Designing a minibinder against Fodinibius DinB

The target is the damage-inducible protein DinB from Fodinibius.

Target sequence: MDTADHLLRLFRYDIWANEQILLSLQDHLGFEGSDRAVKYFAHITGSQQMWFARINGESVDEIKIWPDYGLADALQHLKTLNQQWKQLINSNKESLGRTISYTNSKGTPYETPLSDILTHVIIHGQHHRAQIAKLLRNAKVAPPATDFIFFSRSN

Starting binder: QSSEYRFYSNVSYLQQLGENGNSDDAAIKEVIEKIKELLKELLTPADYKIMLKFLADIEAAIKKVQANPTEKNIIAFDNKVGDFEMQFEKYQ

The predicted pose of the binder on its target:
Amino acid sequence: MDTADHLLRLFRYDIWANEQILLSLQDHLGFEGSDRAVKYFAHITGSQQMWFARINGESVDEIKIWPDYGLADALQHLKTLNQQWKQLINSNKESLGRTISYTNSKGTPYETPLSDILTHVIIHGQHHRAQIAKLLRNAKVAPPATDFIFFSRSN
Amino acid sequence: QSSEYRFYSNVSYLQQLGENGNSDDAAIKEVIEKIKELLKELLTPADYKIMLKFLADIEAAIKKVQANPTEKNIIAFDNKVGDFEMQFEKYQ
């Protein structure tokens, strides 16, 4: 499997995992901590929007890291972003190793390979899904199994 | 070790200390001061002031766990650490 094919598979995983989380949250809305869980789910969207803008050399100043989305809106944005990620990968199959230049909020410069940014988006998403899973467990709800290996075995 | 690495390492240690109602106050104070030093290094003064507000919420939640180490108070503390970490991502 080449790098582009592997990254495309990771982004199929990402939307699948986000859908599993959304379904669990919808099934259990109103639990203690559910408002925080919705905000964390929306944050996954805000983070992807920021990285997509950075890759395209666009300003991140107006991107909200804590967007005020409900679950359905957040998932719809994530589905739109997922199509944009797939287009970006397919358009850059021969240049996934190129570096992207960007700055953080302090103006510190970074140069990061495009493939590393794409990988980070996937890992970052799973990190925050784990935080949501912890909120579900604290409410005595078994969280969905969103580890990549479970996706791999079923797909 | 980069400043970002040391920041997350110290936040993880603060989380471990804060979940334990019997943790030493001197250890908690020391790690909080290290986190503040790292935030000053990593952030603008304006962003630093915002992060101090989130850190103050963590400190208040630690005191509640120390006074009464119930599951509810530990969960509230963990949630404040999560909010703090998520806010820091805005600046990265």

All structures and binding effects described here are computed, and none has been measured.

The first mutant of the binder is L43F+K72G. L43, in a loop, grazes target K106, while K72 in helix 4 has no lasting hold on the target. Predicted affinity is lower than for the parent, the best design so far, which is kept. The mutant cannot be placed reliably, and the sparse original contacts do not explain why.

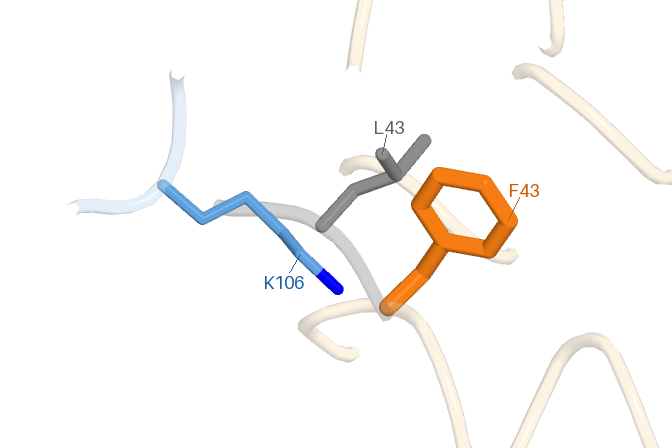
L43F beside target K106, with the old side chain in gray, the new one in orange and target residues in blue. Only one of the repeated predictions is pictured each time, with dashes for its possible hydrogen bonds; some don't hold up in repeat predictions, and the text doesn't count them.

E4D+Y91K+Q92W alters both ends of the binder. E4 hydrogen-bonds to target Y110, Y91 rests against target S105 and bonds to it through the backbone, and Q92 makes a backbone hydrogen bond with target R54. The predicted verdict on binding is unfavorable. No dependable binding mode emerges; a shorter acid at 4 or the missing ring at 91 could contribute.

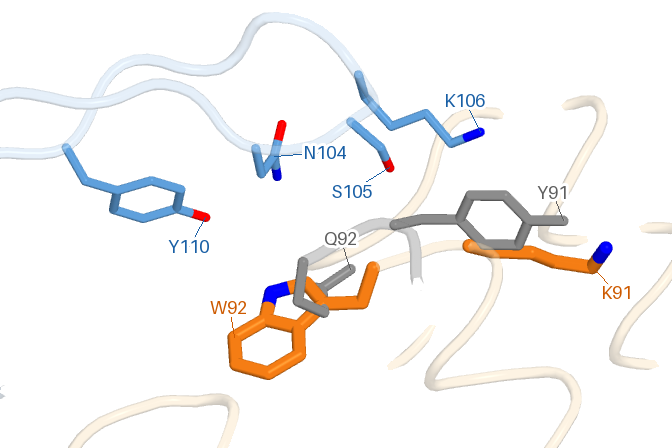
Y91K and Q92W with target N104, S105, K106 and Y110.

G82D adds a side chain in helix 4, where the glycine only brushes target Y40. Computed affinity turns out higher, and this mutant becomes the parent. D82 forms a salt bridge with target K134, while binder D78 gives up its own and binder E89 stops leaning on target H43. Aspartate at 82 is probably better placed to meet the lysine, and replacing glycine may also steady the helix.

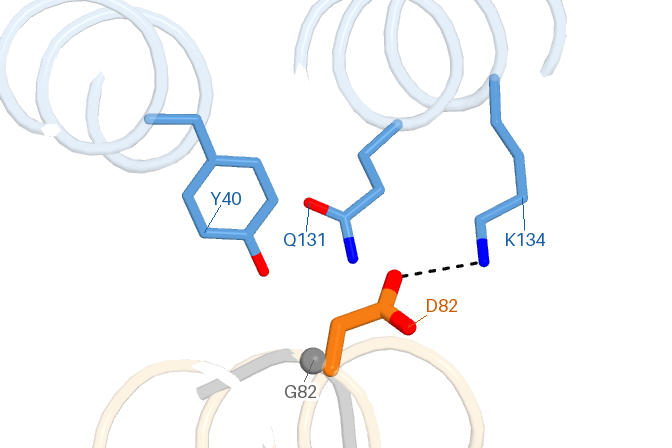
G82D with target Y40, Q131 and K134.

In D25S+T70S+K72A+Q92M, D25 and T70 have no persistent target partner, K72 skims target E32, and Q92 has its backbone bond to target R54. With these substitutions in the sequence, affinity is expected to rise, and all are carried forward. M92 keeps the backbone bond, and the other new residues stay clear of the target. Binder D82 now sits against target Y40, and binder M86 against target Q131. Helix 4 may be seating more closely, though no single substitution can be credited.

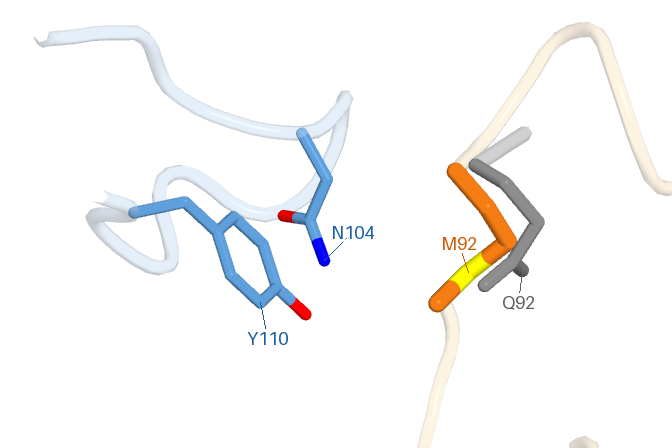
Q92M with target N104 and Y110.

K40E+L42I changes two helix 2 residues that lightly touch target K106. According to the model, binding is about the same, so the parent stays. Both new residues still graze K106, I42 also brushes target N104, and binder E4 regains a hydrogen bond to target Y110. Even a charge reversal is tolerated in this pair, probably because both positions are peripheral.

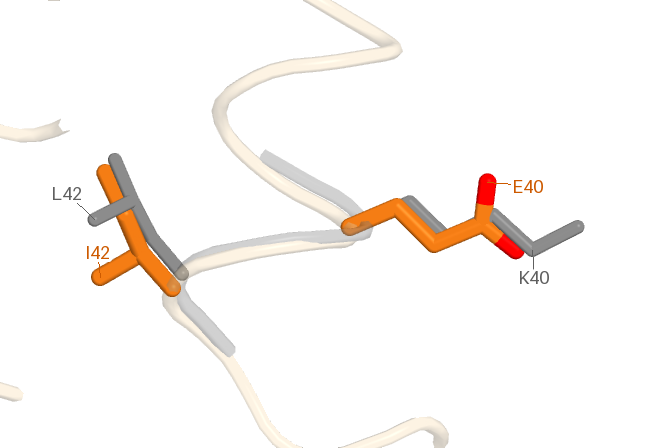
L42I and K40E, with no target residue near enough to draw.

Y48L+F54Y replaces two helix 3 aromatics, neither in regular contact with the target. Predicted binding is enhanced, and both substitutions are adopted. L48 remains out of contact, while Y54 just reaches target W66. The added hydroxyl may help, but so light a touch is a weak explanation, and L48 could matter through the binder's own fold.

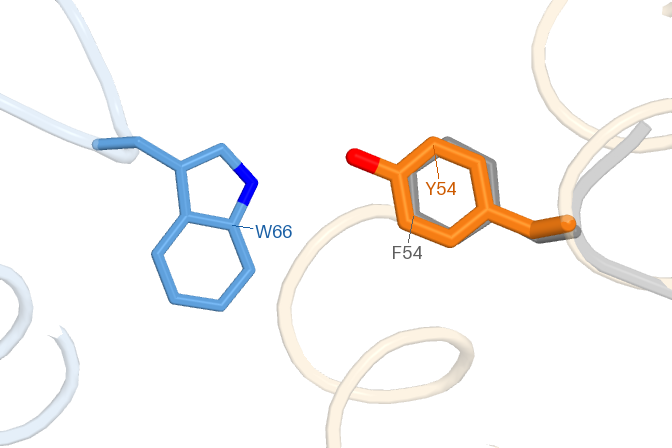
F54Y with target W66.

The next mutant is D47L+M86V+E89N. D47 in helix 3 hydrogen-bonds to target S105. In helix 4, M86 nestles among target Y40, H43, W66, H128 and Q131, and E89 hydrogen-bonds to target H43, H124 and H128. Modelled affinity is far below that of the parent, which stands. The binding position becomes uncertain. Leucine cannot make the side-chain bond of aspartate, and valine and asparagine are plausibly too short for their sites.

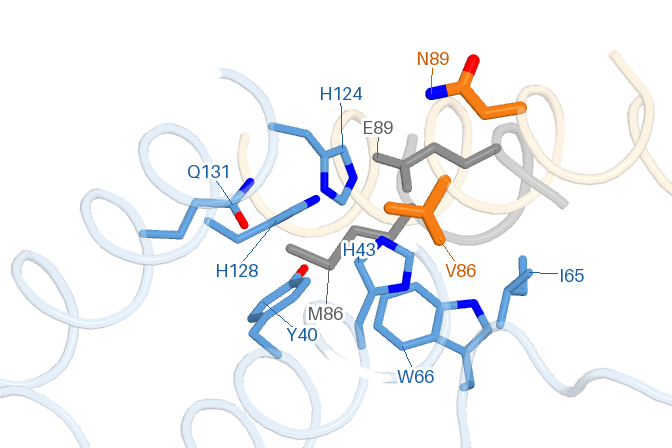
M86V and E89N with target Y40, H43, I65, W66, H124, H128 and Q131.

E41G+I75N replaces E41 in helix 2, which has a backbone hydrogen bond with target K106, and I75 in helix 4, which lies against target N138. The computed verdict is strongly unfavorable, and neither is kept. The binder takes a different pose, with G41 off the target and N75 hydrogen-bonded to target R36. Glycine may loosen helix 2, and the new polar bond apparently does not make up for the lost arrangement.

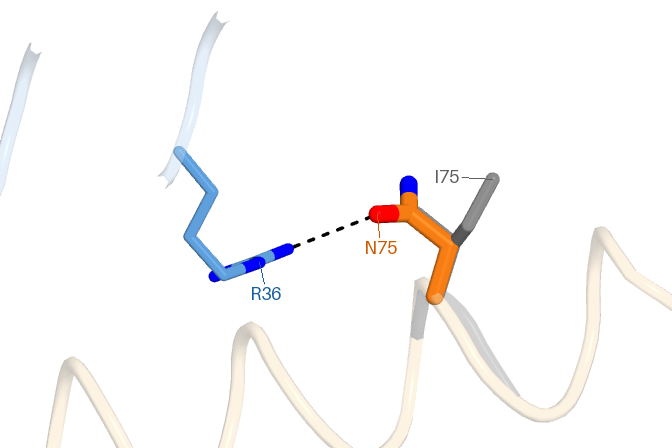
I75N with target R36, the old binder laid onto the new pose.

In E4K+Y54K+I75E+E85R, the parent's I75 rests on target N138, while E4, Y54 and E85 make glancing contact with target Y110, W66 and Q131, respectively. Predicted affinity turns out much lower, and the mutant is dropped. The model finds no trustworthy placement. The added positive charge may suit this arginine- and lysine-bearing site poorly, but the substitutions cannot be separated.

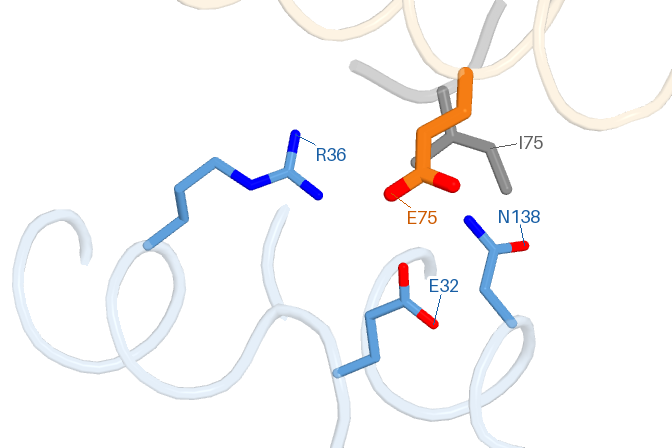
I75E with target E32, R36 and N138.

E41K+I75R+N79L+E85R revisits the contacts of E41 with target K106, I75 with target N138 and E85 with target Q131. It also replaces helix 4's N79, which lies along target R36 and has a backbone hydrogen bond with target Y40. Once these are in, affinity is expected to fall sharply, so the parent remains. K41 and R75 keep the old contacts, L79 meets target R36 and L135 without the Y40 bond, and R85 is out of contact. Binder E71 loses its salt bridge to target K140, and binder D82 eases off target Y40 and Q131. Extra positive charge may be unsettling helix 4.

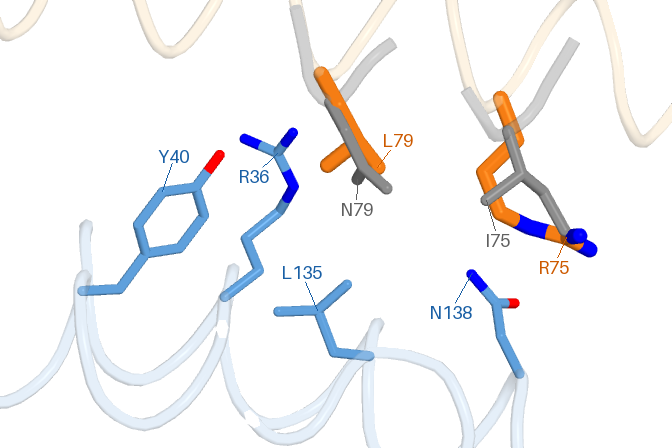
N79L and I75R with target R36, Y40, L135 and N138.

F7L+G21V+A27K changes residues in helix 1, the following loop and helix 2, none of which holds the target. The structural model indicates increased binding, and this mutant becomes the parent. The new side chains also stay off the target. However, binder Y54 now hydrogen-bonds to target W66, and binder E85 both touches and hydrogen-bonds to target H127. The benefit is presumably indirect, perhaps a small adjustment of the helical bundle.

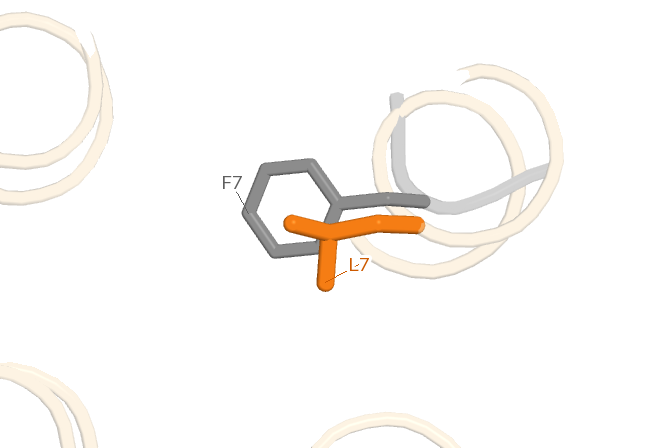
F7L, with no target residue near enough to draw.

E41W+I75K again replaces the residues that meet target K106 and N138. Computed binding is greatly reduced, and the pair is rejected. The pose shifts, W41 loses the target, and K75 forms a salt bridge with target E32. Binder Y5, Y8 and E19 pick up target I123, H127 and K134, but binder E4, T44 and D47 release target Y110, K106 and S105. The new contacts seem a poor trade for the grip on that target loop.

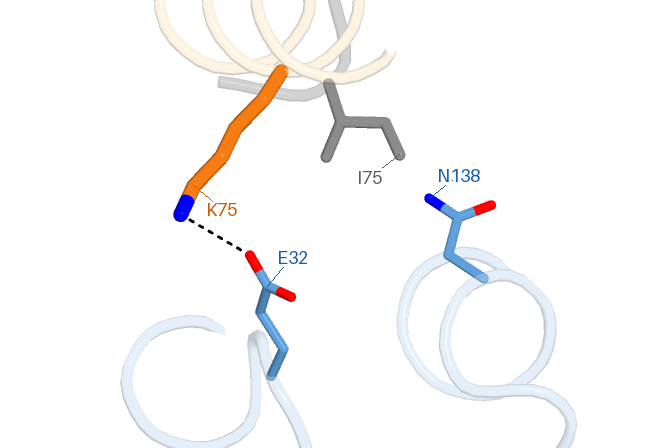
I75K with target E32 and N138.

M86V+E89N shortens the methionine lying among the target's aromatic rings and the glutamate bonded to its histidines, this time leaving binder D47 alone. Predicted affinity is far lower than for the parent, which is retained. V86 reaches only target H43 and W66, and N89 makes no lasting contact. The hydrogen bonds from binder Y54 to target W66 and binder N79 to target Y40 also go. The pair is thus costly without D47L, probably through lost reach, though each substitution's share is unknown.

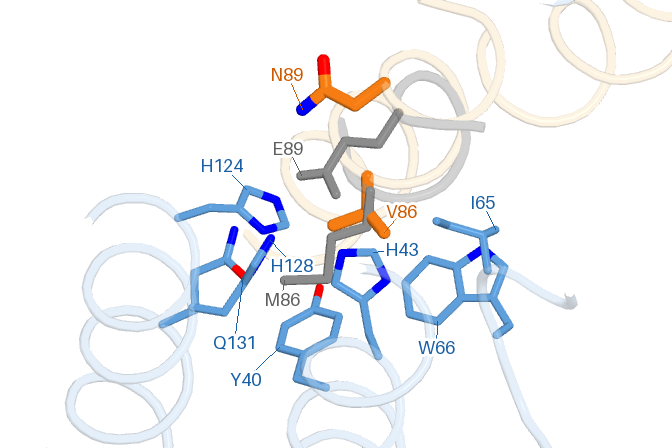
M86V and E89N with target Y40, H43, I65, W66, H124, H128 and Q131.

In A67E+D82E, A67 in helix 3 has no target partner, whereas D82 touches target Y40, hydrogen-bonds to target Q131 and pairs with target K134. The modelled verdict is very unfavorable, and the mutant is set aside. E67 makes no contact. E82 bonds to Y40 and touches Q131 but loses the K134 salt bridge. Binder E89 gains a bond to target S47, while binder Y54, E71 and N79 lose polar contacts. The extra methylene probably misplaces the carboxylate, although A67E may contribute.

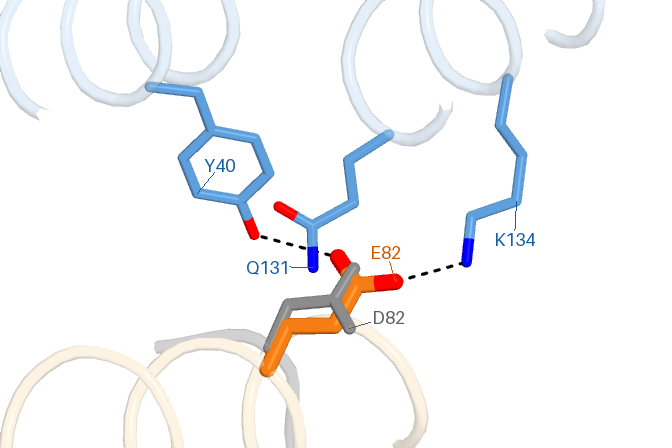
D82E with target Y40, Q131 and K134.

D82E+M86R changes both the aspartate paired with target K134 and the methionine next to target Y40 and W66. Computed affinity turns out much lower, leaving the parent in place. No reliable complex is obtained. Besides lengthening the acid, this mutant may force a positive charge into a site that suits a neutral side chain.

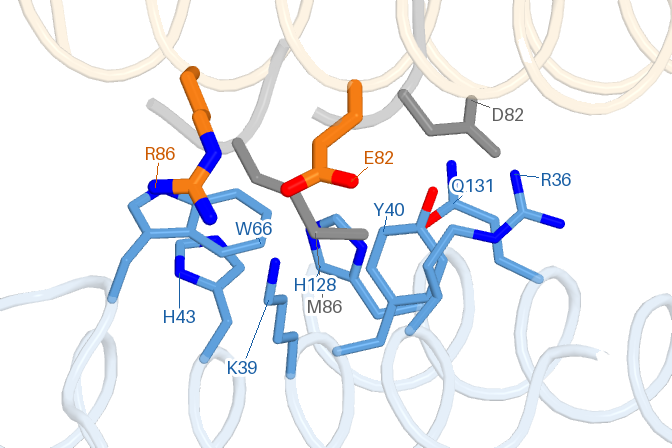
M86R and D82E with target R36, K39, Y40, H43, W66, H128 and Q131.

D82N+E85K+M86W+Q87N alters the middle of helix 4. Alongside the D82 salt bridge and the M86 packing, E85 hydrogen-bonds here to target H127 and Q131, and Q87 to target W66. With this set in the sequence, affinity is expected to drop steeply, and it is not kept. The binder's placement is unresolved. Losing the acids and crowding position 86 are both plausible causes.

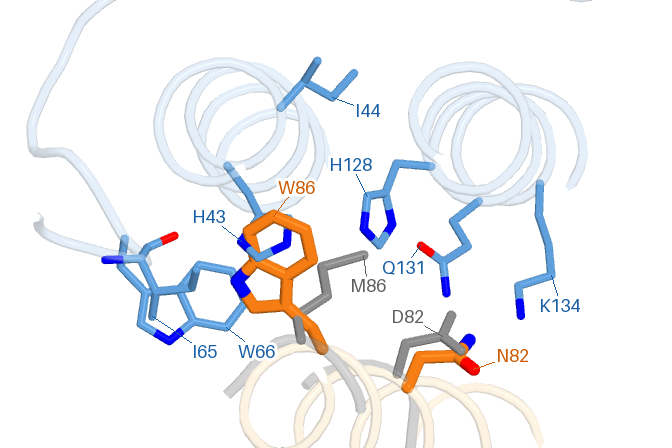
M86W and D82N with target H43, I44, I65, W66, H128, Q131 and K134, the mutant laid onto the parent's pose.

E41Q+D47E makes conservative changes to the residues hydrogen-bonded to target K106 and S105. According to the model, binding decreases greatly, so the parent stays. Both bonds survive, but those from binder Y54 to target W66 and binder N79 to target Y40 disappear. The local contacts do not account for so large a loss.

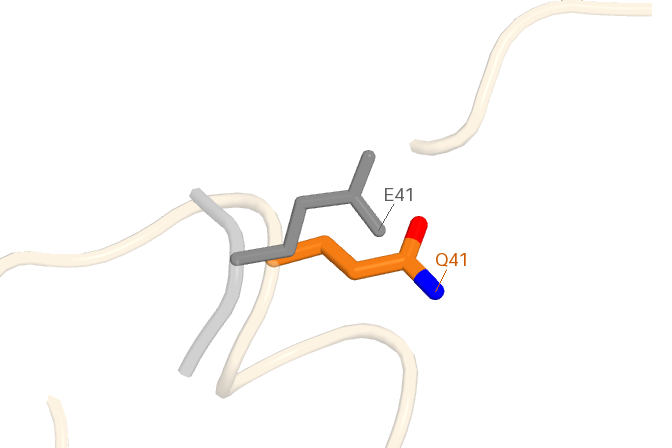
E41Q, with no target residue near enough to draw.

N79I+D83Q+E89N replaces N79 and D83, which both engage target R36 and Y40, and E89 at the target histidines. D83 supplies the salt bridge to R36. Predicted binding is strongly reduced, and the mutant is discarded. It has no well-defined pose, possibly because helix 4 loses acidic anchors at separate sites.

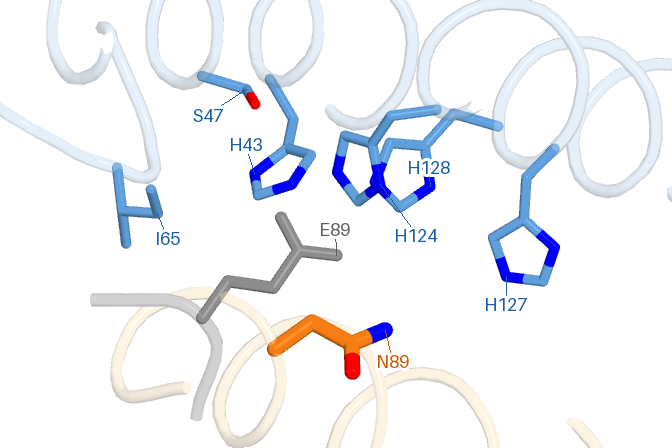
E89N with target H43, S47, I65, H124, H127 and H128, the mutant laid onto the parent's pose.

The best design overall carries F7L+G21V+D25S+A27K+Y48L+F54Y+T70S+K72A+G82D+Q92M. It is predicted to bind far better than the starting binder, with a confidently modelled interface.

Final binder: QSSEYRLYSNVSYLQQLGENVNSDSAKIKEVIEKIKELLKELLTPADLKIMLKYLADIEAAIKKVQANPSEANIIAFDNKVDDFEMQFEKYM

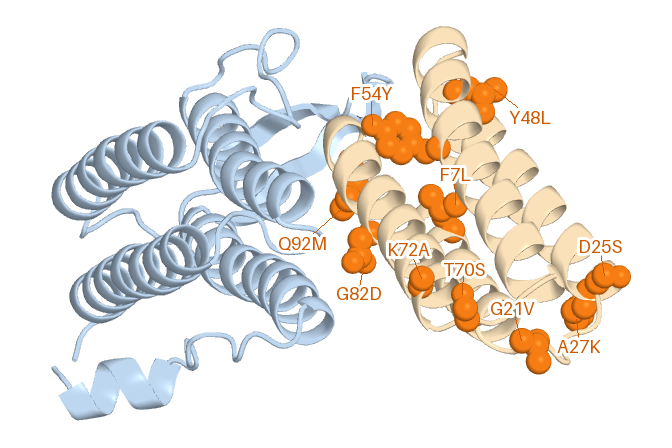
The final complex, with the target in pale blue, the binder in pale orange and side chains that differ from the start as orange spheres.

The predictions favor a binder that presents an acidic helix 4 to this target. Aspartate at binder position 82, facing target K134, is the best-supported choice because it was tested alone. Binder E71 and D83 pair with target K140 and R36, and binder E85 and E89 bond to the target's histidines. Position 86 appears to need a long, flexible, neutral side chain such as methionine beside target Y40, H43, W66 and H128.

Around that core, the models favor keeping binder I75 against target N138, N79 against target R36, and the hydrogen-bonding Y54 and Q87 at target W66. Binder E41, T44, D47 and Y91 hold the target loop at S105 and K106. Mutants that shorten 86 and 89, lengthen 82, add positive charge to the binding face of helix 4, or replace 41 or 75 all fare much worse in prediction, though always with several substitutions at once. Such changes are best avoided, while positions away from the interface offer room for further predicted gains.